How do you grip a protein surface that is part greasy, part charged and part bare backbone? This site on YyaT, an uncharacterized protein from Bacillus subtilis, sets a strand with backbone hydrogen-bonding groups beside a helix that mixes isoleucines with glutamates and lysines. A binder has to repay the cost of stripping water from any polar groups it covers.

The target: MNIKRITTEADLHEALKIRRGVFIEEQHVSEADEFDEFDTLQEQCQHILVYHENQPVGTGRARIVGHTAKLERICILKPYRKYGLGKIIVSGLEEIMKEKGLTSYKLHGQTQAAGFYQKLGYQISSQEFMEDGIPHVLMTKEISRNIT

The starting binder, a 123-residue nanobody: DVQLVESGGGLVQPGGSLRLSCAASGRTSSIFAMGWFRQAPGKEREFIGAIFWSIGVAYYALSEKGRFTISRDNSKNTLYLQMNSLRPEDTAVYYCAADDLTISTKPGDYSYWGQGTLVTVSS

Modelled complex:
């Protein structure tokens, strides 16, 4: 198992293929809603690939919104969701953004998955809302420069 | 370039504890992850665990079962391996590794390596 910070267009295309398989093909999100202008290698847009047995099987994106890192597009191909890879994707995105100096983090977590993010130090910070037909909550976290 | 220097190895009795250090110098601002590997005589390098450098979050090989702890000290650019309940089969050369882009269980994914420090566990 390994996780890799994406720095090449080829690896970005691998991440987009994973997102197509999960969000478009499995979850039926429209192509126009799934892919956007943040699918770039510009400094404010950061991407991770995770591998299982040398195969890219998961990805996540973080972007800078004001002074906050927003984590999004976190997904894993269905056969590989039982290997604990989600926490490593979240940590990898946090690592990149902490290196860039960001201490405030947020994401839209599916309500059913809130416990997963809470174990990673995120707190529920909103009422439940619907996104893509699924209940979500805003989740936030602070990562101190002095503790890690 | 990054230079890594391990220290803290030595002879220890079974059941004992030992703390290894790895001092990083050079272009340390680009480090994404650091990790510990070991190599017993006649064996391939074995993954012990790795840490995301900035956030300090570690993950471990399943075989370690909580006996080993990885940590780091930002002010000293130093990675640590705390080893407890040591057994004769823990005898190996212990290596520190680092990489700018990857955190991995595979030795070949790390760009920088120390020279190793020998740990001997025997009565």
């Amino acid at each position: 198992m390994n996780i890799k910070r994406i720095t090449t267009e080829a690896d970005l295309h691998e991440a987009l293929k994973i997102r197509r398989g999960v969000f478009i093909e499995e979850q039926h999100v429209s192509e126009a809603d799934e892919f956007d202008e943040f699918d770039t290698l510009q400094e404010q847009c950061q991407h991770i690939l995770v591998y299982h047995e040398n195969q890219p099987v998961g990805t996540g994106r973080a972007r800078i919104v004001g002074h906050t890192a927003k984590l999004e597009r976190i997904c894993i191909l269905k056969p590989y969701r039982k290997y604990g890879l989600g926490k490593i994707i979240v940590s990898g995105l946090e690592e990149i953004m902490k290196e860039k100096g960001l201490t405030s983090y947020k994401l839209h977590g599916q309500t059913q998955a809130a416990g997963f993010y809470q174990k990673l130090g995120y707190q529920i910070s909103s009422q439940e809302f619907m996104e893509d037909g699924i209940p979500h909550v805003l989740m936030t976290k602070e990562i101190s420069r002095n503790i890690t | 370039d990054v230079q890594l220097v391990e220290s803290g190895g030595g002879l220890v009795q079974p059941g004992g504890s030992l703390r290894l250090s790895c001092a990083a110098s050079g272009r340390t601002s680009s480090i994404f992850a650091m990790g510990w590997f070991r190599q017993a005589p006649g064996k391939e390098r074995e993954f012990i665990g790795a840490i995301f450098w900035s956030i300090g979050v570690a993950y471990y090989a399943l075989s370690e079962k909580g006996r080993f702890t990885i940590s780091r000290d930002n002010s000293k650019n130093t990675l640590y391996l705390q080893m407890n309940s040591l057994r004769p089969e823990d005898t190996a050369v212990y290596y520190c590794a680092a990489d700018d882009l990857t955190i991995s269980t595979k030795p070949g994914d790390y760009s920088y390596w120390g020279q190793g420090t020998l740990v001997t566990v025997s009565s």

Nothing here is measured: structures and binding outcomes are all model predictions. Numbering runs sequentially along each chain, without an antibody scheme.

Initially, the binder's CDR1 and CDR2 loops face the helix, while CDR3 lies along the strand. Each design makes script-chosen replacements in the parent sequence, meaning the best so far.

Say we engineer Thr105 to Glu into CDR3. Gain, loss, or no real change in binding?

Result: A predicted gain. The contacts don't readily explain it: threonine hydrogen-bonds to the backbone of target Met1, which glutamate only grazes, although binder Thr102 gains a bond to the backbone of target Ile3. Glu105 enters the parent sequence.

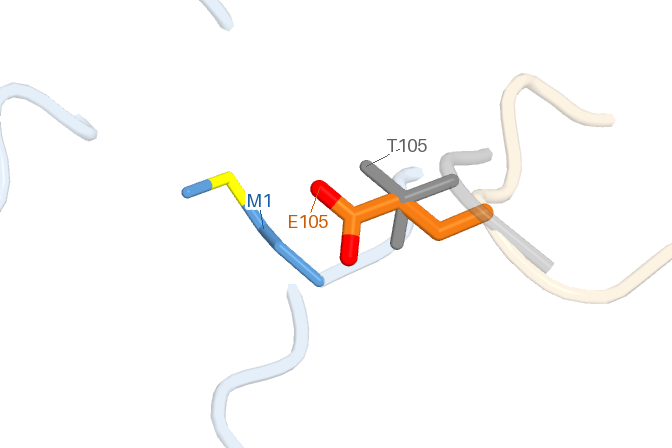
Thr105 to Glu beside target Met1, with the old side chain gray, the new one orange and the target blue. Dashes in these pictures mark polar contacts in a single prediction; a bond that most other predictions lack is treated as absent in the text.

Which way does binding move with Phe52 to Ser and Ser54 to Asn in CDR2, plus Leu101 to Gln in CDR3?

Result: Sharply downward, the model predicts. Phe52 rests against target Ile3, Ser91, Gly92 and Glu95, while serine reaches only Glu95. Asn54 and Gln101 both add hydrogen bonds, so the missing ring is a plausible cause, though it isn't isolated.

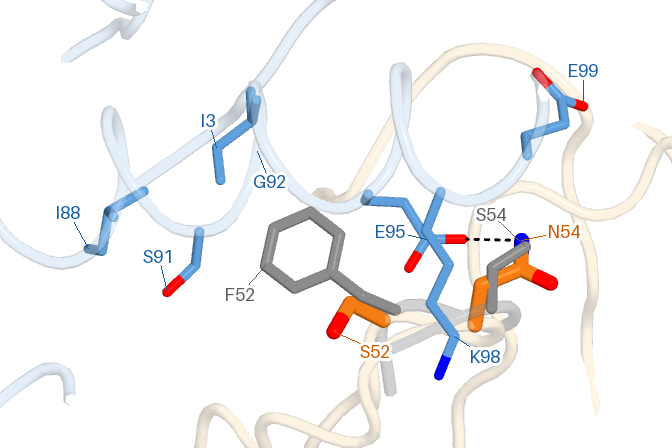
Ser54 to Asn and Phe52 to Ser, with target Ile3, Ser91, Gly92, Glu95 and Lys98.

Does Ser104 to Met in CDR3 improve or worsen binding?

Result: It worsens predicted binding. Methionine keeps serine's contact with target Asn2 and also reaches Lys4, but binder Thr102 and Lys106 lose their hydrogen bonds to target Ile3 and Asn54. The extra bulk may unsettle the loop.

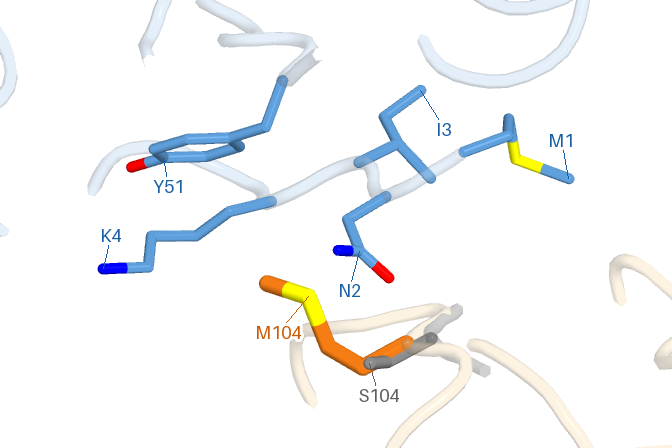
Ser104 to Met near target Asn2 and Lys4.

Tyr59 to Trp in CDR2: good idea or bad idea for binding?

Result: Neither, really; modelled binding holds steady. Tyrosine touches target Met1 and Ile88, whereas tryptophan keeps only Met1, so the larger ring seems to buy nothing.

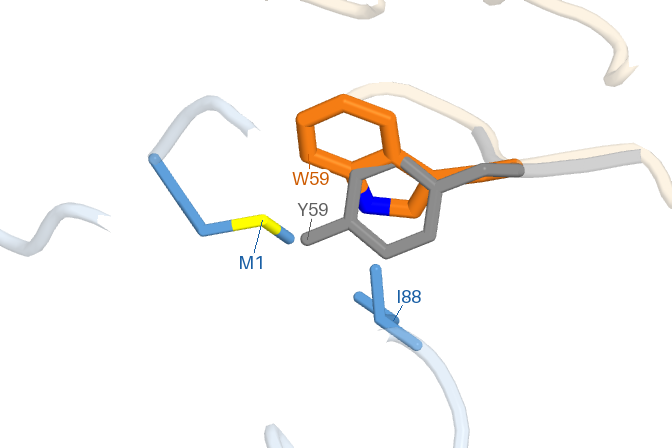
Tyr59 to Trp with target Met1 and Ile88.

Suppose we put Trp53 to Asn into CDR2. Gain, loss, or no real change?

Result: No real change is predicted. Both residues hydrogen-bond to target Glu95 through their backbone, which probably explains why the side chain matters little.

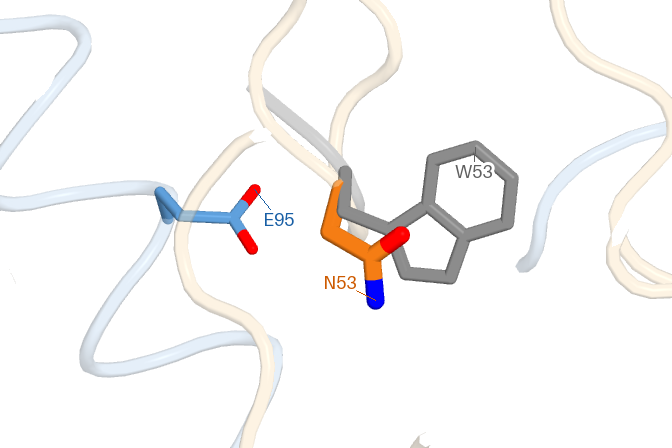
Trp53 to Asn beside target Glu95.

For Ser54 to Gly with Ile55 to Ser, both in CDR2, what direction does binding take?

Result: Computed binding deteriorates steeply. Ile55 nestles against target Ser91, Glu94, Glu95 and Lys98; serine trades that packing for a hydrogen bond to Glu95. Gly54 gives up a side-chain bond to Glu95 and contact with Lys98. Either loss could matter.

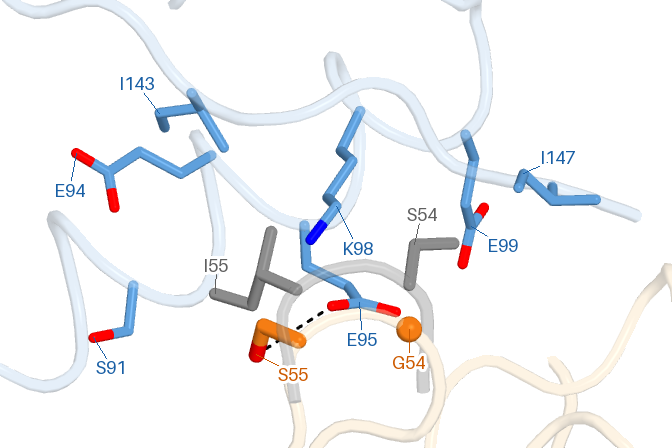
Ile55 to Ser and Ser54 to Gly, with target Ser91, Glu94, Glu95 and Lys98.

Is binding better or worse with Glu105 to Met in CDR3?

Result: Worse, by prediction. Both side chains merely brush target Met1, and contacts elsewhere shift in both directions, leaving no clear explanation.

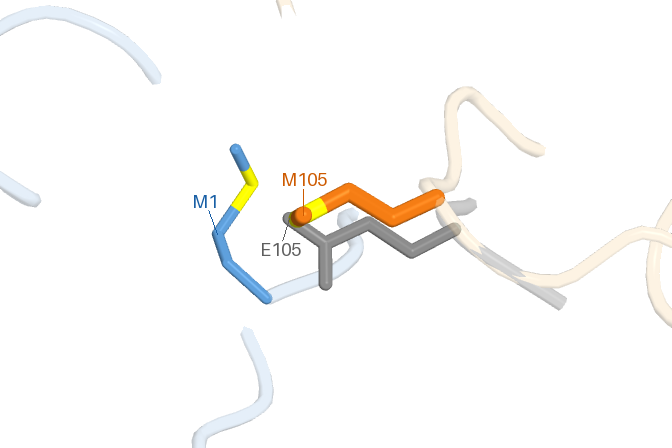
Glu105 to Met next to target Met1.

How about Phe32 to Tyr in CDR1 with Phe52 to Asn in CDR2: good idea or bad?

Result: Bad; predicted binding drops a long way, and the model cannot place the binder reliably. In the parent sequence, Phe32 lies against target Glu95 and Ile96, and Phe52 bridges helix and strand. Added polarity may spoil that packing, but the new contacts are unknown.

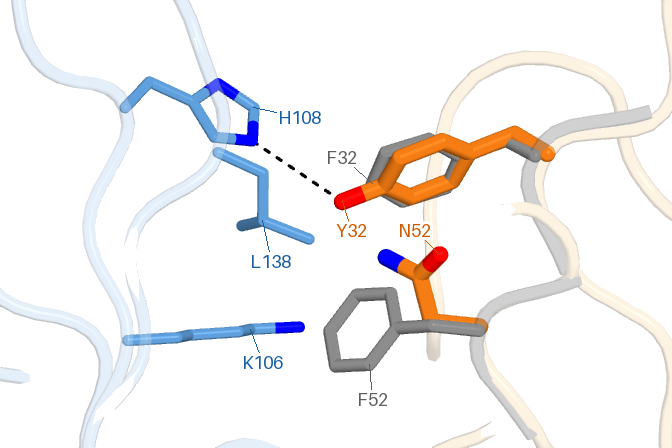
Phe52 to Asn and Phe32 to Tyr, with the old binder laid onto the new pose near target Lys106, His108 and Leu138.

Say we introduce Leu101 to Glu in CDR3. Does binding gain, lose, or stay put?

Result: An expected loss. The backbone bond to target Arg5 survives, but glutamate leans on target Thr7 where leucine leaned on Arg5. No salt bridge appears, suggesting that arginine's hydrocarbon stem is more useful here than its charge.

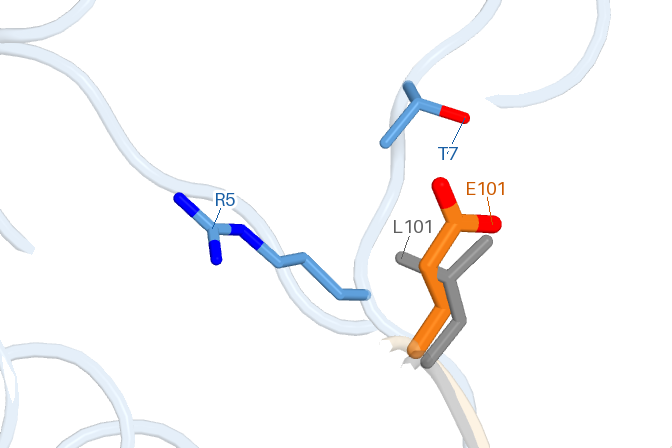
Leu101 to Glu with target Arg5 and Thr7.

Where does binding head with Thr102 to Ser, Ile103 to Leu and Glu105 to Ser, all in CDR3?

Result: Slightly upward, in the model. Ser102 loses threonine's hydrogen bond to target Ile3, Leu103 preserves the backbone pairing with Ile3, and Ser105 restores bonds to the backbone of target Met1. Binder Phe52 and Tyr59 also gain helix contacts. No single replacement can take the credit, and all three join the parent sequence.

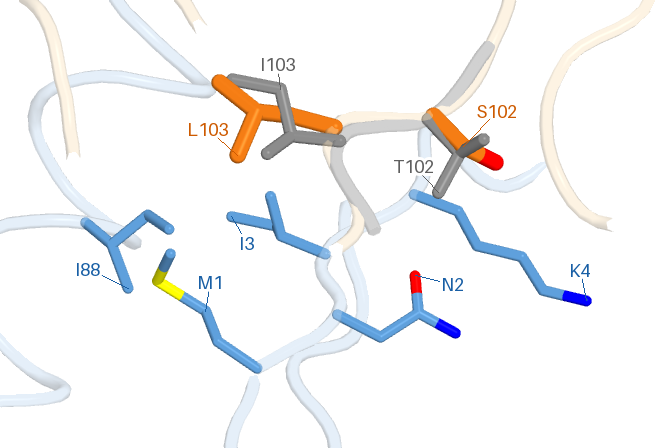
Ile103 to Leu and Thr102 to Ser, with target Met1 through Lys4 and Ile88.

Does Ile55 to Ser in CDR2, with Leu101 to Phe and Lys106 to Arg in CDR3, improve or worsen binding?

Result: It greatly worsens predicted binding. Phe101 retains contact with target Arg5 and Thr7, and Arg106 still bonds to target Asn54. Ser55 again forfeits isoleucine's helix packing, the most visible loss, though the other replacements may contribute.

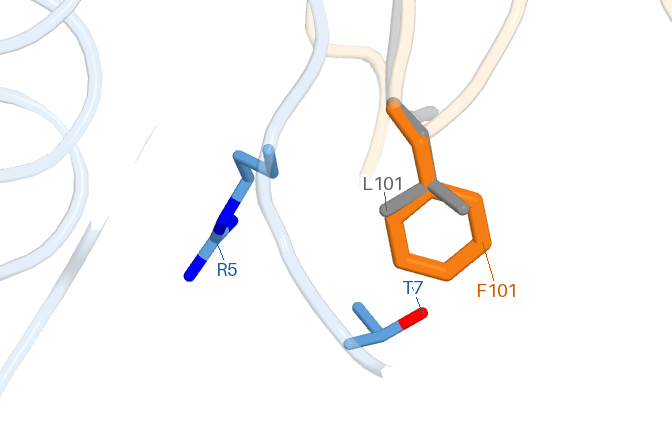
Leu101 to Phe beside target Arg5 and Thr7.

Val57 to Thr in CDR2 plus Ser105 to Glu in CDR3: good move or bad?

Result: Neither; computed binding stays about level. Threonine, like valine, hardly reaches target Ser91, and Glu105 this time keeps the bonds to target Met1.

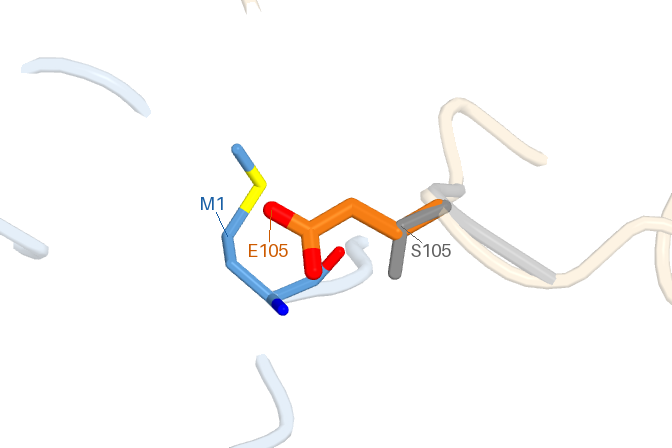
Ser105 to Glu near target Met1.

Imagine Ser29 to Arg in CDR1, with Ile55 to Arg and Tyr59 to Glu in CDR2. Gain, loss, or no real change?

Result: A predicted loss, despite salt bridges from Arg55 to target Glu94 and from Glu59 to target Lys87. Both positions lose contact with target Ser91, Glu59 also leaves target Met1, and Arg55 approaches the like-charged target Lys141. Position 29 only skims target Glu99 either way. Exposed ion pairs may not repay the lost packing.

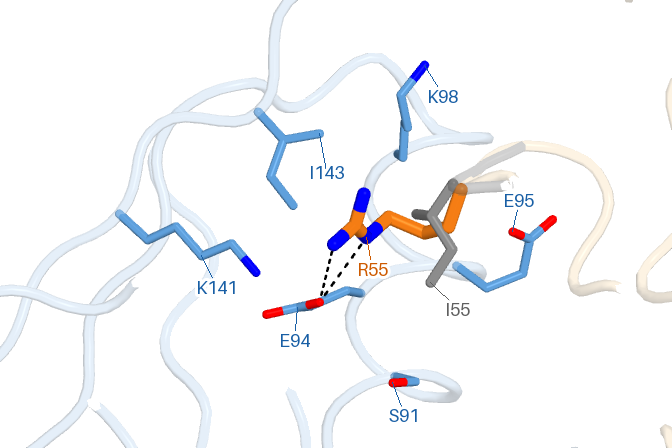
Ile55 to Arg among target Ser91, Glu94, Glu95, Lys98, Lys141 and Ile143.

For Ser105 to Glu alone, which way does binding shift, if at all?

Result: No shift is predicted. Both residues bond to the backbone of target Met1. Glutamate adds some packing there, while binder Asp109 loses its bond to target Asn2.

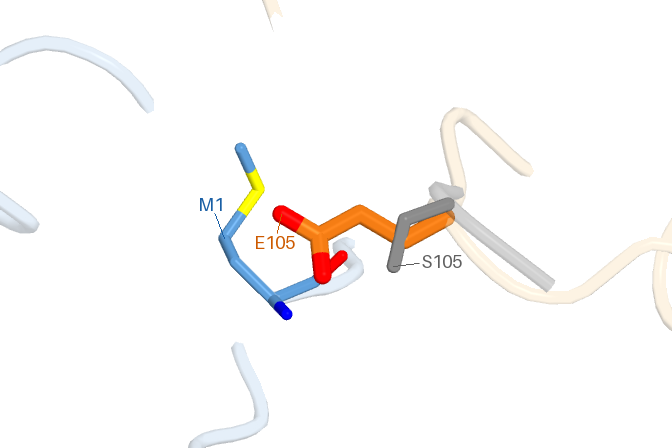
Ser105 to Glu alongside target Met1.

Do Ser54 to His and Val57 to Thr in CDR2 improve or worsen binding?

Result: They improve predicted binding. Histidine loses serine's backbone bond to target Lys98, but keeps the bonds to Glu95 and extends packing from Lys98 to Glu95 and Glu99. A polar ring plausibly suits these long, charged side chains. Thr57 stays at the fringe of target Ser91 and looked neutral earlier, pointing to His54, though it isn't tested alone. Both enter the parent sequence.

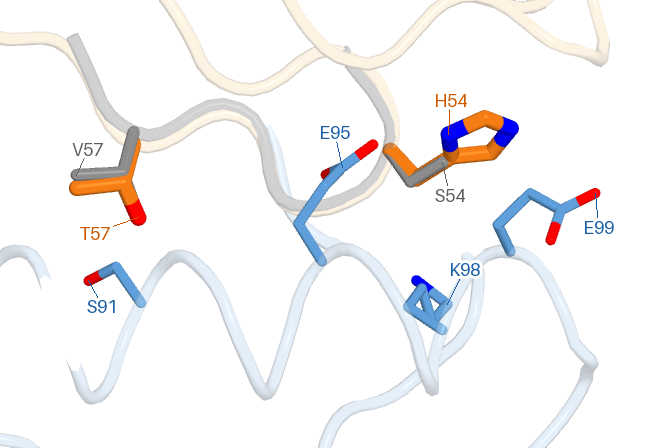
Ser54 to His and Val57 to Thr, with target Ser91, Glu95, Lys98 and Glu99.

Ile55 to Ser by itself: good idea or bad idea?

Result: Bad idea; modelled binding drops. Serine adds a hydrogen bond to target Glu95 but abandons the packing against Ser91, Glu94, Glu95 and Lys98. With the replacement isolated, covering the carbon-rich parts of these residues looks more valuable than another polar bond.

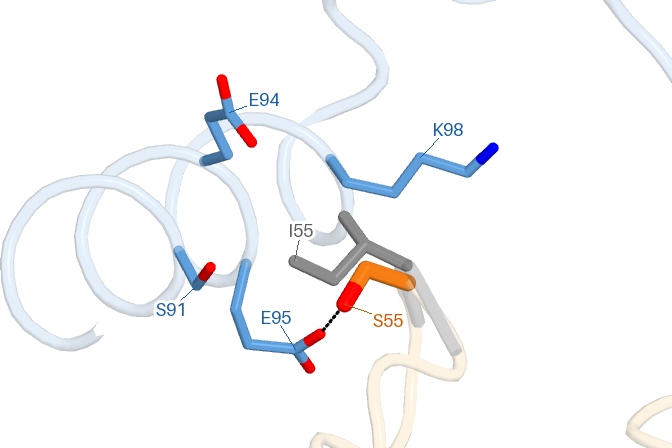
Ile55 to Ser facing target Ser91, Glu94, Glu95 and Lys98.

Say we build Ser105 to Ile into CDR3. Gain, loss, or no real change?

Result: No real change is expected. Serine's side-chain bond to target Met1 disappears, but isoleucine's backbone still pairs with Met1 and adds a bond to target Asn2, perhaps compensating.

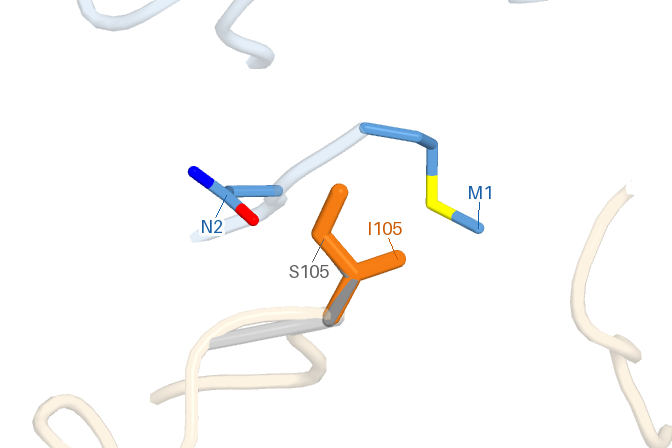
Ser105 to Ile with target Met1 and Asn2.

The best design overall carries Ser54 to His, Val57 to Thr, Thr102 to Ser, Ile103 to Leu and Thr105 to Ser. It is predicted to bind far better than the starting nanobody, with a confidently modelled interface.

Its sequence: DVQLVESGGGLVQPGGSLRLSCAASGRTSSIFAMGWFRQAPGKEREFIGAIFWHIGTAYYALSEKGRFTISRDNSKNTLYLQMNSLRPEDTAVYYCAADDLSLSSKPGDYSYWGQGTLVTVSS

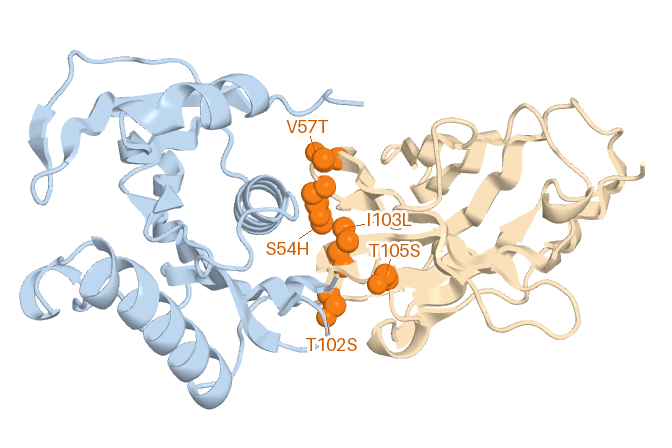
The final complex, with the target pale blue, the binder pale orange and side chains that differ from the start as orange spheres.

So what does YyaT want from a binder? On the helix, the predictions favor hydrophobic coverage from binder Phe32, Phe52 and Ile55, with the most direct evidence for Ile55. Beside them, His54 and Tyr59 combine rings with hydrogen bonds.

Along the strand, they favor backbone pairing from binder positions 101, 103 and 105 to target Arg5, Ile3 and Met1, with leucine at 101 and 103. Position 105 accepts serine, glutamate or isoleucine, although threonine and methionine trail glutamate in an earlier background. Binder Lys106 and Asp109 add hydrogen bonds to target Asn54 and Asn2.

The predictions argue against serine at binder position 55, glutamate at 101, methionine at 104 and, from combined replacements only, small polar residues at 52. Charged as this surface is, they discourage giving up packing to gain salt bridges.